Q: The target is a cold shock domain-containing protein from a Chloroflexota bacterium.

Target sequence: MLLVSPRSATMLRVVNLPSRTDRATCRSLFGKRLEVPVTTGTIKKVVADRGFGFIAAEDAKEYFFHRGGLDSSLDFDRLTGGERVEFEIEASAKGPRANRVRSA

Starting nanobody, numbered sequentially along its chain: QVQLVETGGGLVQPGGSLKLSCAASGSISSFDAMGWYRQAPGKQRELVATMIPGYRPRSEDSVKGRFTISRDNAKNTVYLQMNSLKPEDTAVYYCNAFDLANPGQEYWGQGTQVTVSS

Predicted starting complex, target first:
């Protein structure tokens, strides 16, 4: 019995979750499949007094990030621009933003 | 063409209150990293309060407990409620926004004068 669950659409919010041949991030201990787009880029601008900045990604787009979206490999107070980073693209009400930003 | 317009400045006695407004002249649905700055004569512009989607609004230490940033989504307007005003709060107050749908786009208002006179 195959489940044609909408799991493929909401897996990031569901902590650990699909695919089918198949697509789920957290359920796939062996998976190279990622449910959340991951890309690389370079820190372009840091708005230090407000705790956010922007990344120029290799897909030719710029992405907003908040200091709370940094992985422990980065310290917001040490960012100056030019750092190579890897991050997940997450949808938001105001467009895509970078999360889980880490040193590449 | 988007412009930010501040209103609500004026002359007020120490201890008084003012509420500043910042309205966009176009569609503001994409504006969200909003902030208020101020610049006193002879000083550099400084952040007063900021509001970022997904995070609690924050006021800087110099005005903590006295100034509050808020937003009315129906009116596409951001406010700065200023209480317990002091002569040191005298400055031109500027609204700032980033368009998070086009992150390279930053907007500033023309500013509104606040004067706290003893």
């Amino acid at each position: 019995m195959l489940l044609v669950s909408p799991r493929s659409a909401t897996m990031l919010r569901v902590v650990n979750l699909p695919s089918r041949t198949d697509r789920a991030t957290c359920r796939s201990l062996f998976g190279k499949r990622l449910e959340v787009p991951v890309t690389t880029g370079t820190i372009k601008k840091v708005v230090a007094d407000r705790g956010f900045g922007f990344i120029a990604a290799e897909d030719a787009k710029e992405y907003f990030f908040h200091r709370g979206g940094l992985d422990s490999s980065l310290d917001f107070d040490r960012l100056t621009g030019g750092e190579r980073v890897e991050f997940e693209i997450e949808a938001s009400a105001k467009g895509p933003r970078a999360n889980r930003v880490r040193s590449a | 063409q988007v412009q930010l317009v501040e209103t609500g400045g004026g002359l007020v006695q120490p201890g008084g209150s003012l509420k500043l407004s910042c309205a966009a002249s176009g569609s503001i649905s994409s504006f969200d990293a909003m902030g208020w700055y101020r610049q006193a004569p002879g000083k550099q512009r400084e952040l007063v309060a900021t509001m970022i989607p997904g995070y609690r609004p924050r006021s800087e230490d110099s005005v903590k407990g006295r100034f509050t940033i808020s937003r009315d989504n129906a009116k596409n307007t951001v406010y700065l409620q200023m209480n317990s005003l002091k002569p040191e709060d005298t400055a031109v107050y500027y609204c700032n926004a980033f368009d998070l749908a086009n992150p390279g786009q930053e907007y500033w208002g023309q500013g509104t004068q606040v004067t706290v006179s003893s």

A: All structures and binding effects discussed here are computed predictions, not measurements.

Q: How does the nanobody mutant Y55W + F98Y fare?

A: It is predicted to be harmless but no better, so the parent sequence stays. In CDR2, W55 keeps the tyrosine's contact with target H66 and also reaches G68. In CDR3, Y98 lies against target V47, F52 and F54 just as phenylalanine does, suggesting that either ring suits this hydrophobic patch.

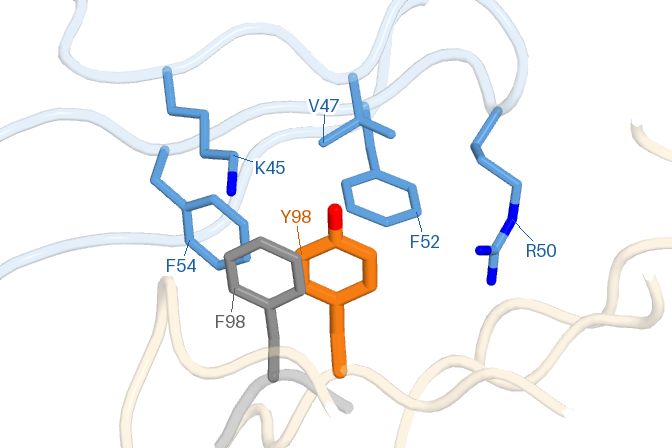
F98Y with target K45, V47, R50, F52 and F54, showing the old side chain in gray, the new one in orange and target residues in blue. The close-ups each come from a single predicted structure, whose polar contacts are dashed; only those that persist from model to model count as bonds in the text.

Q: What about T50G, in CDR2?

A: This mutant ties with the parent sequence in silico and is not kept. Binder T50 rests against target R50 and hydrogen-bonds to it, whereas glycine makes no lasting contact. The threonine's interactions therefore seem dispensable.

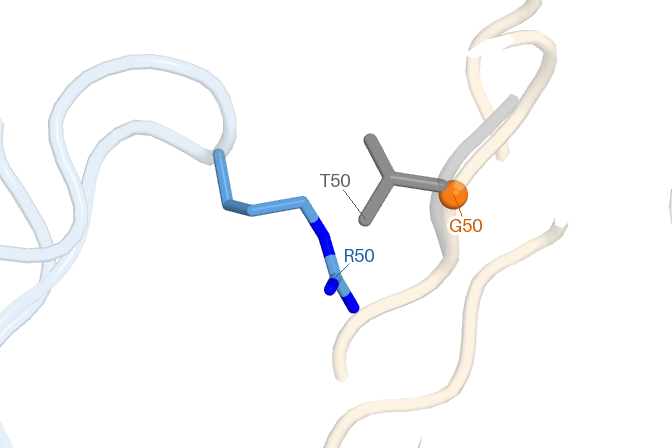
T50G beside target R50.

Q: What happens with T50W + G104R?

A: The pair is predicted to be very harmful and is dropped. In the parent sequence, T50 meets target R50, and G104 in CDR3 grazes target E62. The mutant cannot be placed reliably on the target. Crowding by either larger side chain is plausible, but neither can be singled out.

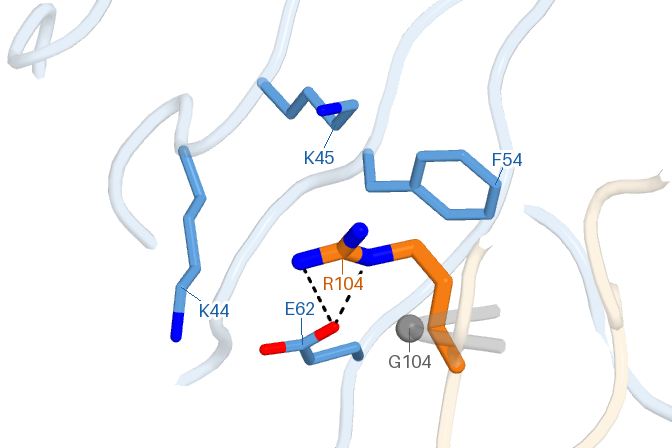
G104R with target K44, K45, F54 and E62.

Q: And P103W, in CDR3?

A: It makes little difference in silico, so proline stays. P103 touches target F54 and E62, while tryptophan leans on target K61 and E62, apparently an even trade.

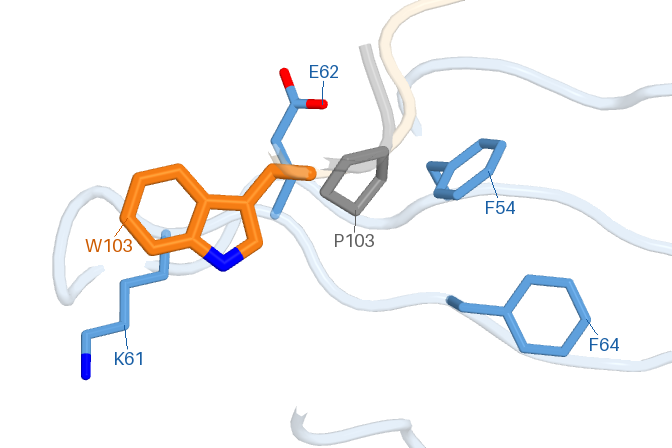
P103W near target F54, K61, E62 and F64.

Q: What does F98E do?

A: It underperforms in silico and is discarded. The ring's contacts with target V47, F52 and F54 disappear, and the nanobody sits differently, with E98 forming salt bridges to target K94 and R97. A carboxylate probably suits the hydrophobic patch poorly, and the new charge pairs do not seem to compensate.

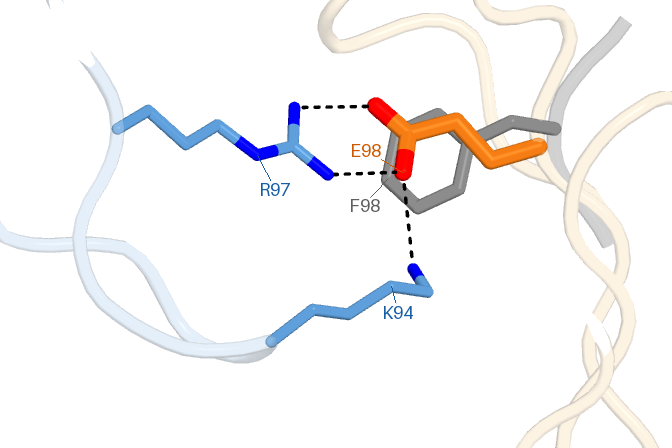
F98E with target K94 and R97, the old binder overlaid on the new pose.

Q: How about T50D + A101W?

A: This mutant underperforms by a wide margin in silico, leaving the parent sequence in place. Beforehand, T50 hydrogen-bonds to target R50 and A101 in CDR3 only brushes target K94. Afterward, no dependable binding arrangement emerges, so contacts cannot show which substitution is responsible.

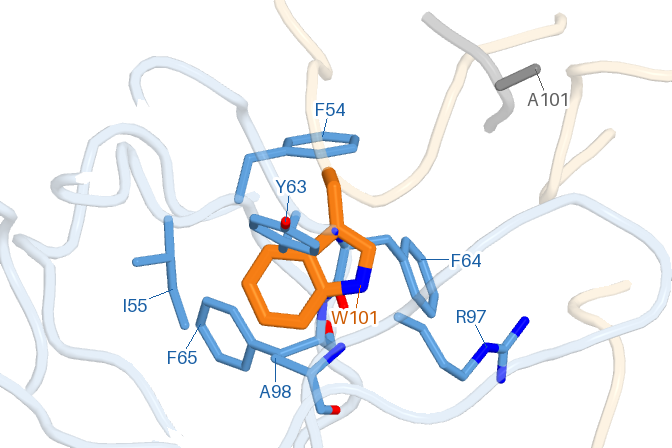
A101W overlaid on the earlier design's pose, with target residues including F54, Y63, F64 and R97.

Q: What is the effect of I28Y, in CDR1?

A: It is predicted to be harmless, with no gain to carry forward. Neither isoleucine nor tyrosine keeps in contact with the target, which probably explains the indifference.

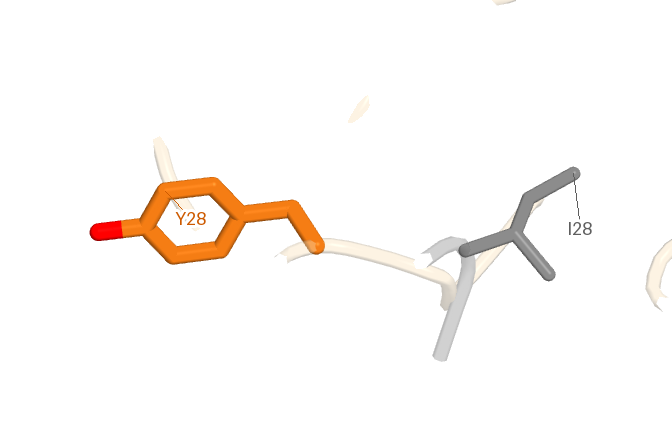
I28Y with the old binder overlaid on the new pose and no target residue close enough to draw.

Q: And A33P, in the same loop?

A: A33P outperforms in silico and becomes part of the parent sequence. Like alanine, proline sits against target F52, though it gives up a backbone hydrogen bond to target R50. Nearby, binder F31 gains contact with target A93 and K94, and binder S27 gains a backbone hydrogen bond to that lysine, while binder P53 loses its bond to target R97. Proline restricts the backbone and may hold CDR1 in a favorable shape.

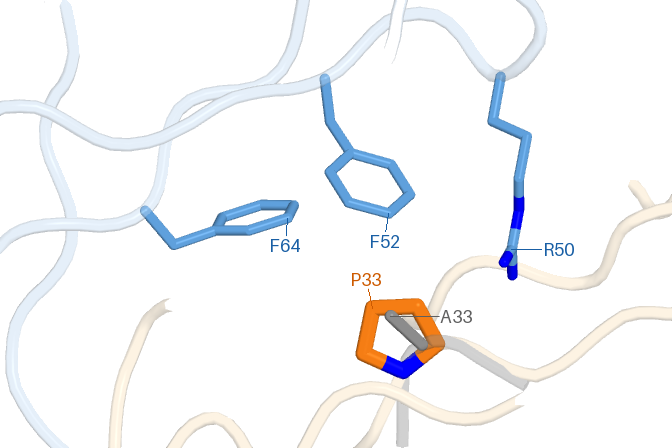
A33P with target R50, F52 and F64.

Q: How does R58E compare?

A: It comes out about level in silico and is not adopted. R58 in CDR2 hydrogen-bonds to the backbone of target D49, whereas glutamate finds no steady partner. Since even a charge reversal is tolerated, that bond seems to contribute little.

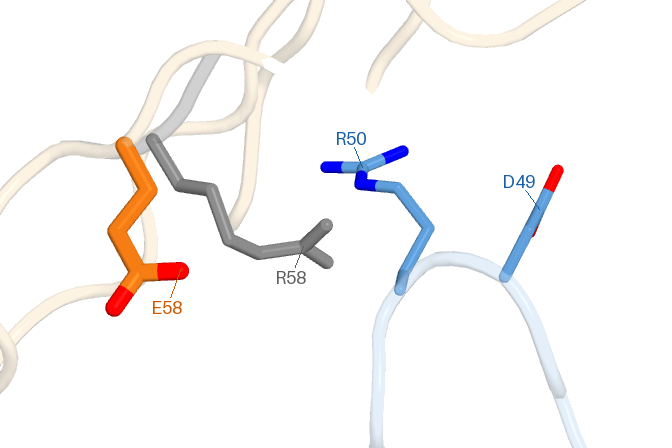
R58E near target D49 and R50.

Q: What comes of F98L?

A: The substitution is predicted to be severely harmful, so F98 remains. Phenylalanine covers target V47, F52 and F54, but the leucine mutant has no trustworthy placement. Hydrophobicity alone appears insufficient here, and the target's aromatic residues may need a broad, flat ring against them.

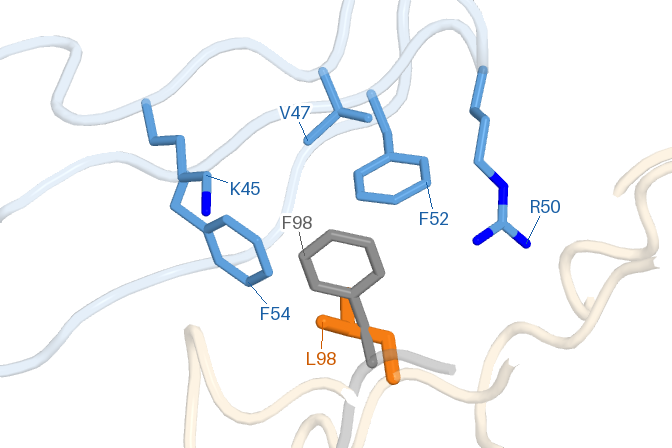
F98L with target K45, V47, R50, F52 and F54.

Q: What about P103Y + G104F?

A: Together they underperform in silico and are set aside. Binder F104 spreads over target F54, E62, Y63 and F64, but Y103 only skims E62, where proline meets both F54 and E62. Binder S27 and D32 also lose their hold on target K94, including a salt bridge. Extra bulk in CDR3 may come at the expense of CDR1.

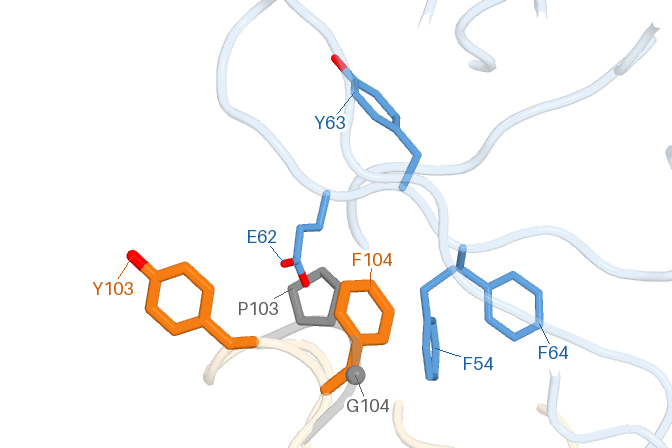
P103Y + G104F with target F54, E62, Y63 and F64.

Q: How does P53D + A101G turn out?

A: The pair is predicted to be helpful, and both substitutions join the parent sequence. P53 in CDR2 has no steady contact, whereas D53 makes a backbone hydrogen bond to target R97. G101, like alanine, merely brushes target K94. Binder D32 gains a salt bridge to target R97, P33 reaches target F64 and Y37 hydrogen-bonds to target R50, although the contacts from binder S27 and F31 go. An acid may suit this basic target loop, and glycine may let CDR3 adjust, but their contributions cannot be separated.

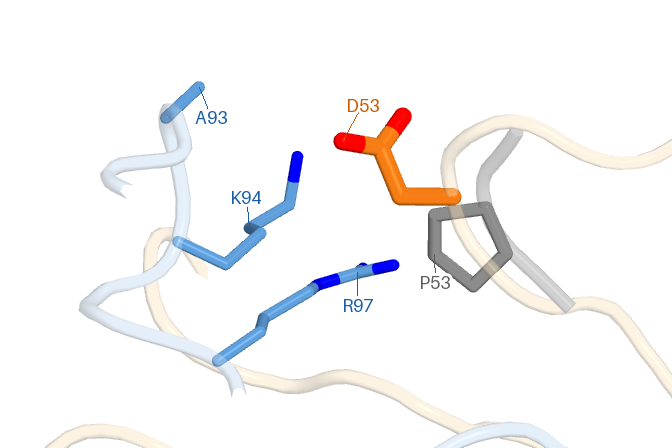
P53D with target A93, K94 and R97.

Q: And G35K?

A: It underperforms drastically in silico and is rejected. G35, at the end of CDR1, lies just within reach of target R50, and the lysine mutant yields no reliable complex. A long, positive side chain could both crowd and repel that arginine.

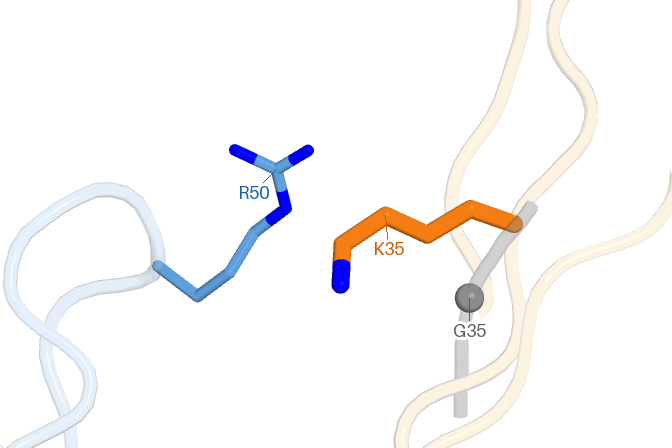
G35K beside target R50.

Q: What does the reversion P33A do?

A: Restoring alanine is predicted to be harmful, so proline is retained. A33 recovers the backbone hydrogen bond to target R50 and still touches F52, but no longer reaches F64. Binder Y37 also loses its bond to target R50. Proline is thus favored in both backgrounds, suggesting that its shape is worth more than alanine's hydrogen bond.

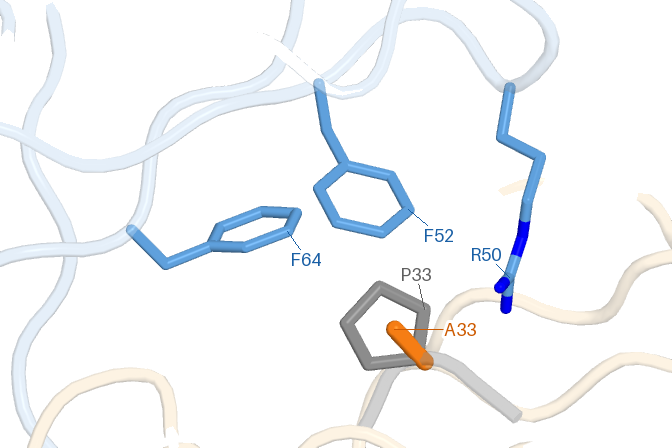
P33A with target R50, F52 and F64.

Q: How does S30N + L100M fare?

A: The result is essentially unchanged in silico, and neither substitution is kept. N30 in CDR1 settles against target K94, which serine only grazes. M100 in CDR3 preserves leucine's contacts with target F64 and K94, as might be expected of a similarly hydrophobic side chain.

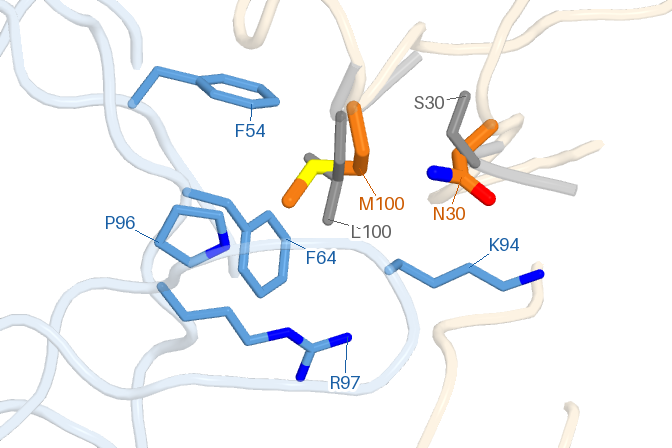
S30N + L100M with target F54, F64, K94, P96 and R97.

Q: What happens with F98A?

A: It is predicted to be very harmful and goes no further. Phenylalanine presses against target F52 and F54, while alanine scarcely reaches F54. New contacts from binder Y37 to target R50 and from binder L100 to target R97 apparently cannot replace the ring.

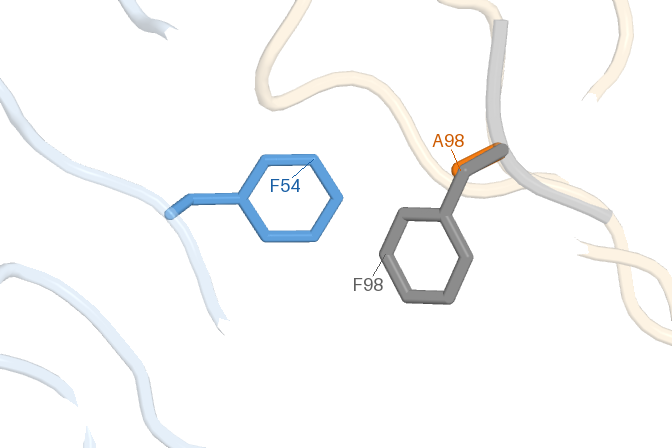
F98A with target F54, the old binder overlaid on the new pose.

Q: And Y55Q?

A: This substitution is predicted to be harmless, without an advantage, so tyrosine stays. Glutamine still lies against target H66 but lacks the tyrosine's hydrogen bond to it, and binder D32 loses its salt bridge to target R97. An aromatic ring seems optional at binder position 55.

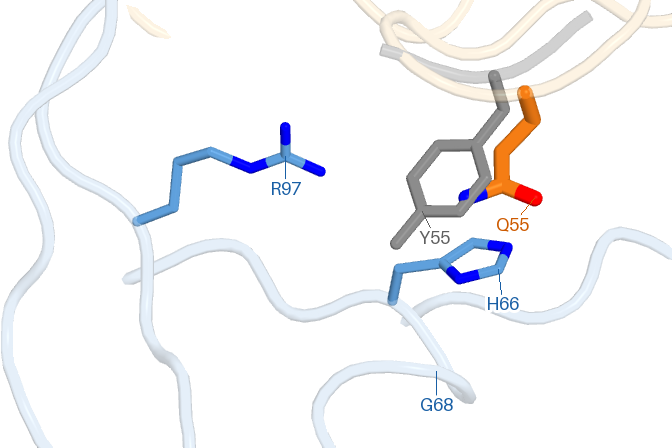
Y55Q with target H66, G68 and R97.

Q: How does P103M compare?

A: It outperforms the parent sequence in silico and is carried forward. Proline touches target F54 and E62, whereas methionine lies along K61 and E62, and binder L100 gains contact with target F54 and G95. Tryptophan reaches the same partners as methionine without benefit in an earlier parent sequence, so those contacts alone do not explain the gain. A flexible side chain may help L100 settle in.

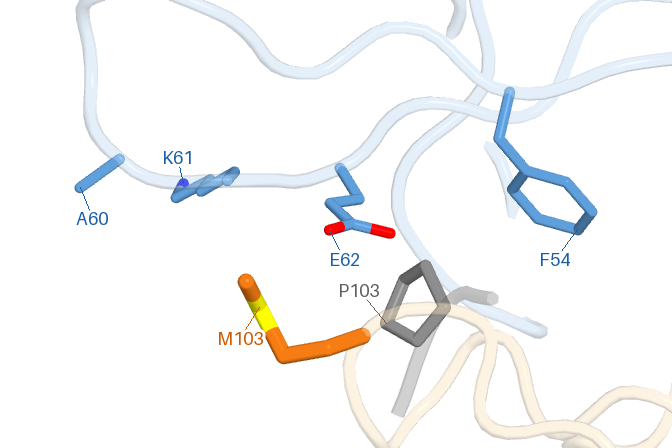
P103M with target F54, A60, K61 and E62.

Q: Which design is best overall?

A: The nanobody carrying A33P + P53D + A101G + P103M, which far outperforms the starting sequence in silico and has a confidently predicted interface.

Final sequence: QVQLVETGGGLVQPGGSLKLSCAASGSISSFDPMGWYRQAPGKQRELVATMIDGYRPRSEDSVKGRFTISRDNAKNTVYLQMNSLKPEDTAVYYCNAFDLGNMGQEYWGQGTQVTVSS

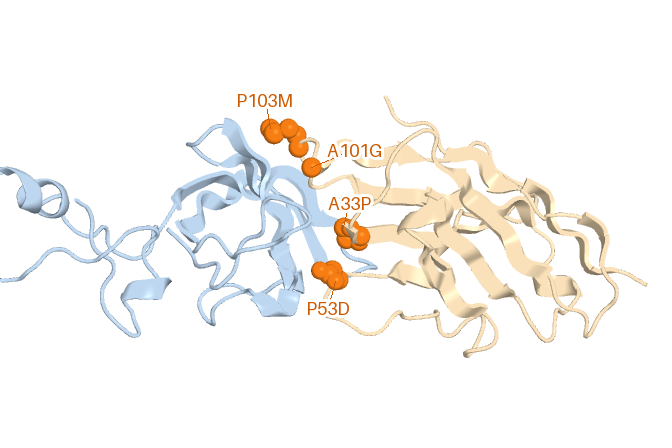
The whole final complex, with the target in pale blue, the binder in pale orange and side chains that differ from the start as orange spheres.

Q: What does this target want from a binder?

A: The predictions favor hydrophobic cover for target F52, F54 and F64. The clearest need is an aromatic ring at binder position 98, either phenylalanine or apparently tyrosine. Around it, they favor proline at 33, leucine or methionine at 100, and methionine at 103, beside target K61 and E62.

The polar surroundings are largely basic. In the final model, binder D32 and D53 pair with target R97 and K94, and binder E106 with target K45, though the benefit of D53 is seen only together with G101. Target R50 is held by hydrogen bonds involving binder M34, Y37, T50 and N96. Binder positions 28, 55 and 58 appear tolerant.

The predictions argue against leucine, alanine or glutamate at binder position 98, and against paired aromatics at 103 and 104. They also favor keeping binder positions 35, 50, 101 and 104 small and uncharged, although only at 35 is the harm from a larger side chain seen in isolation.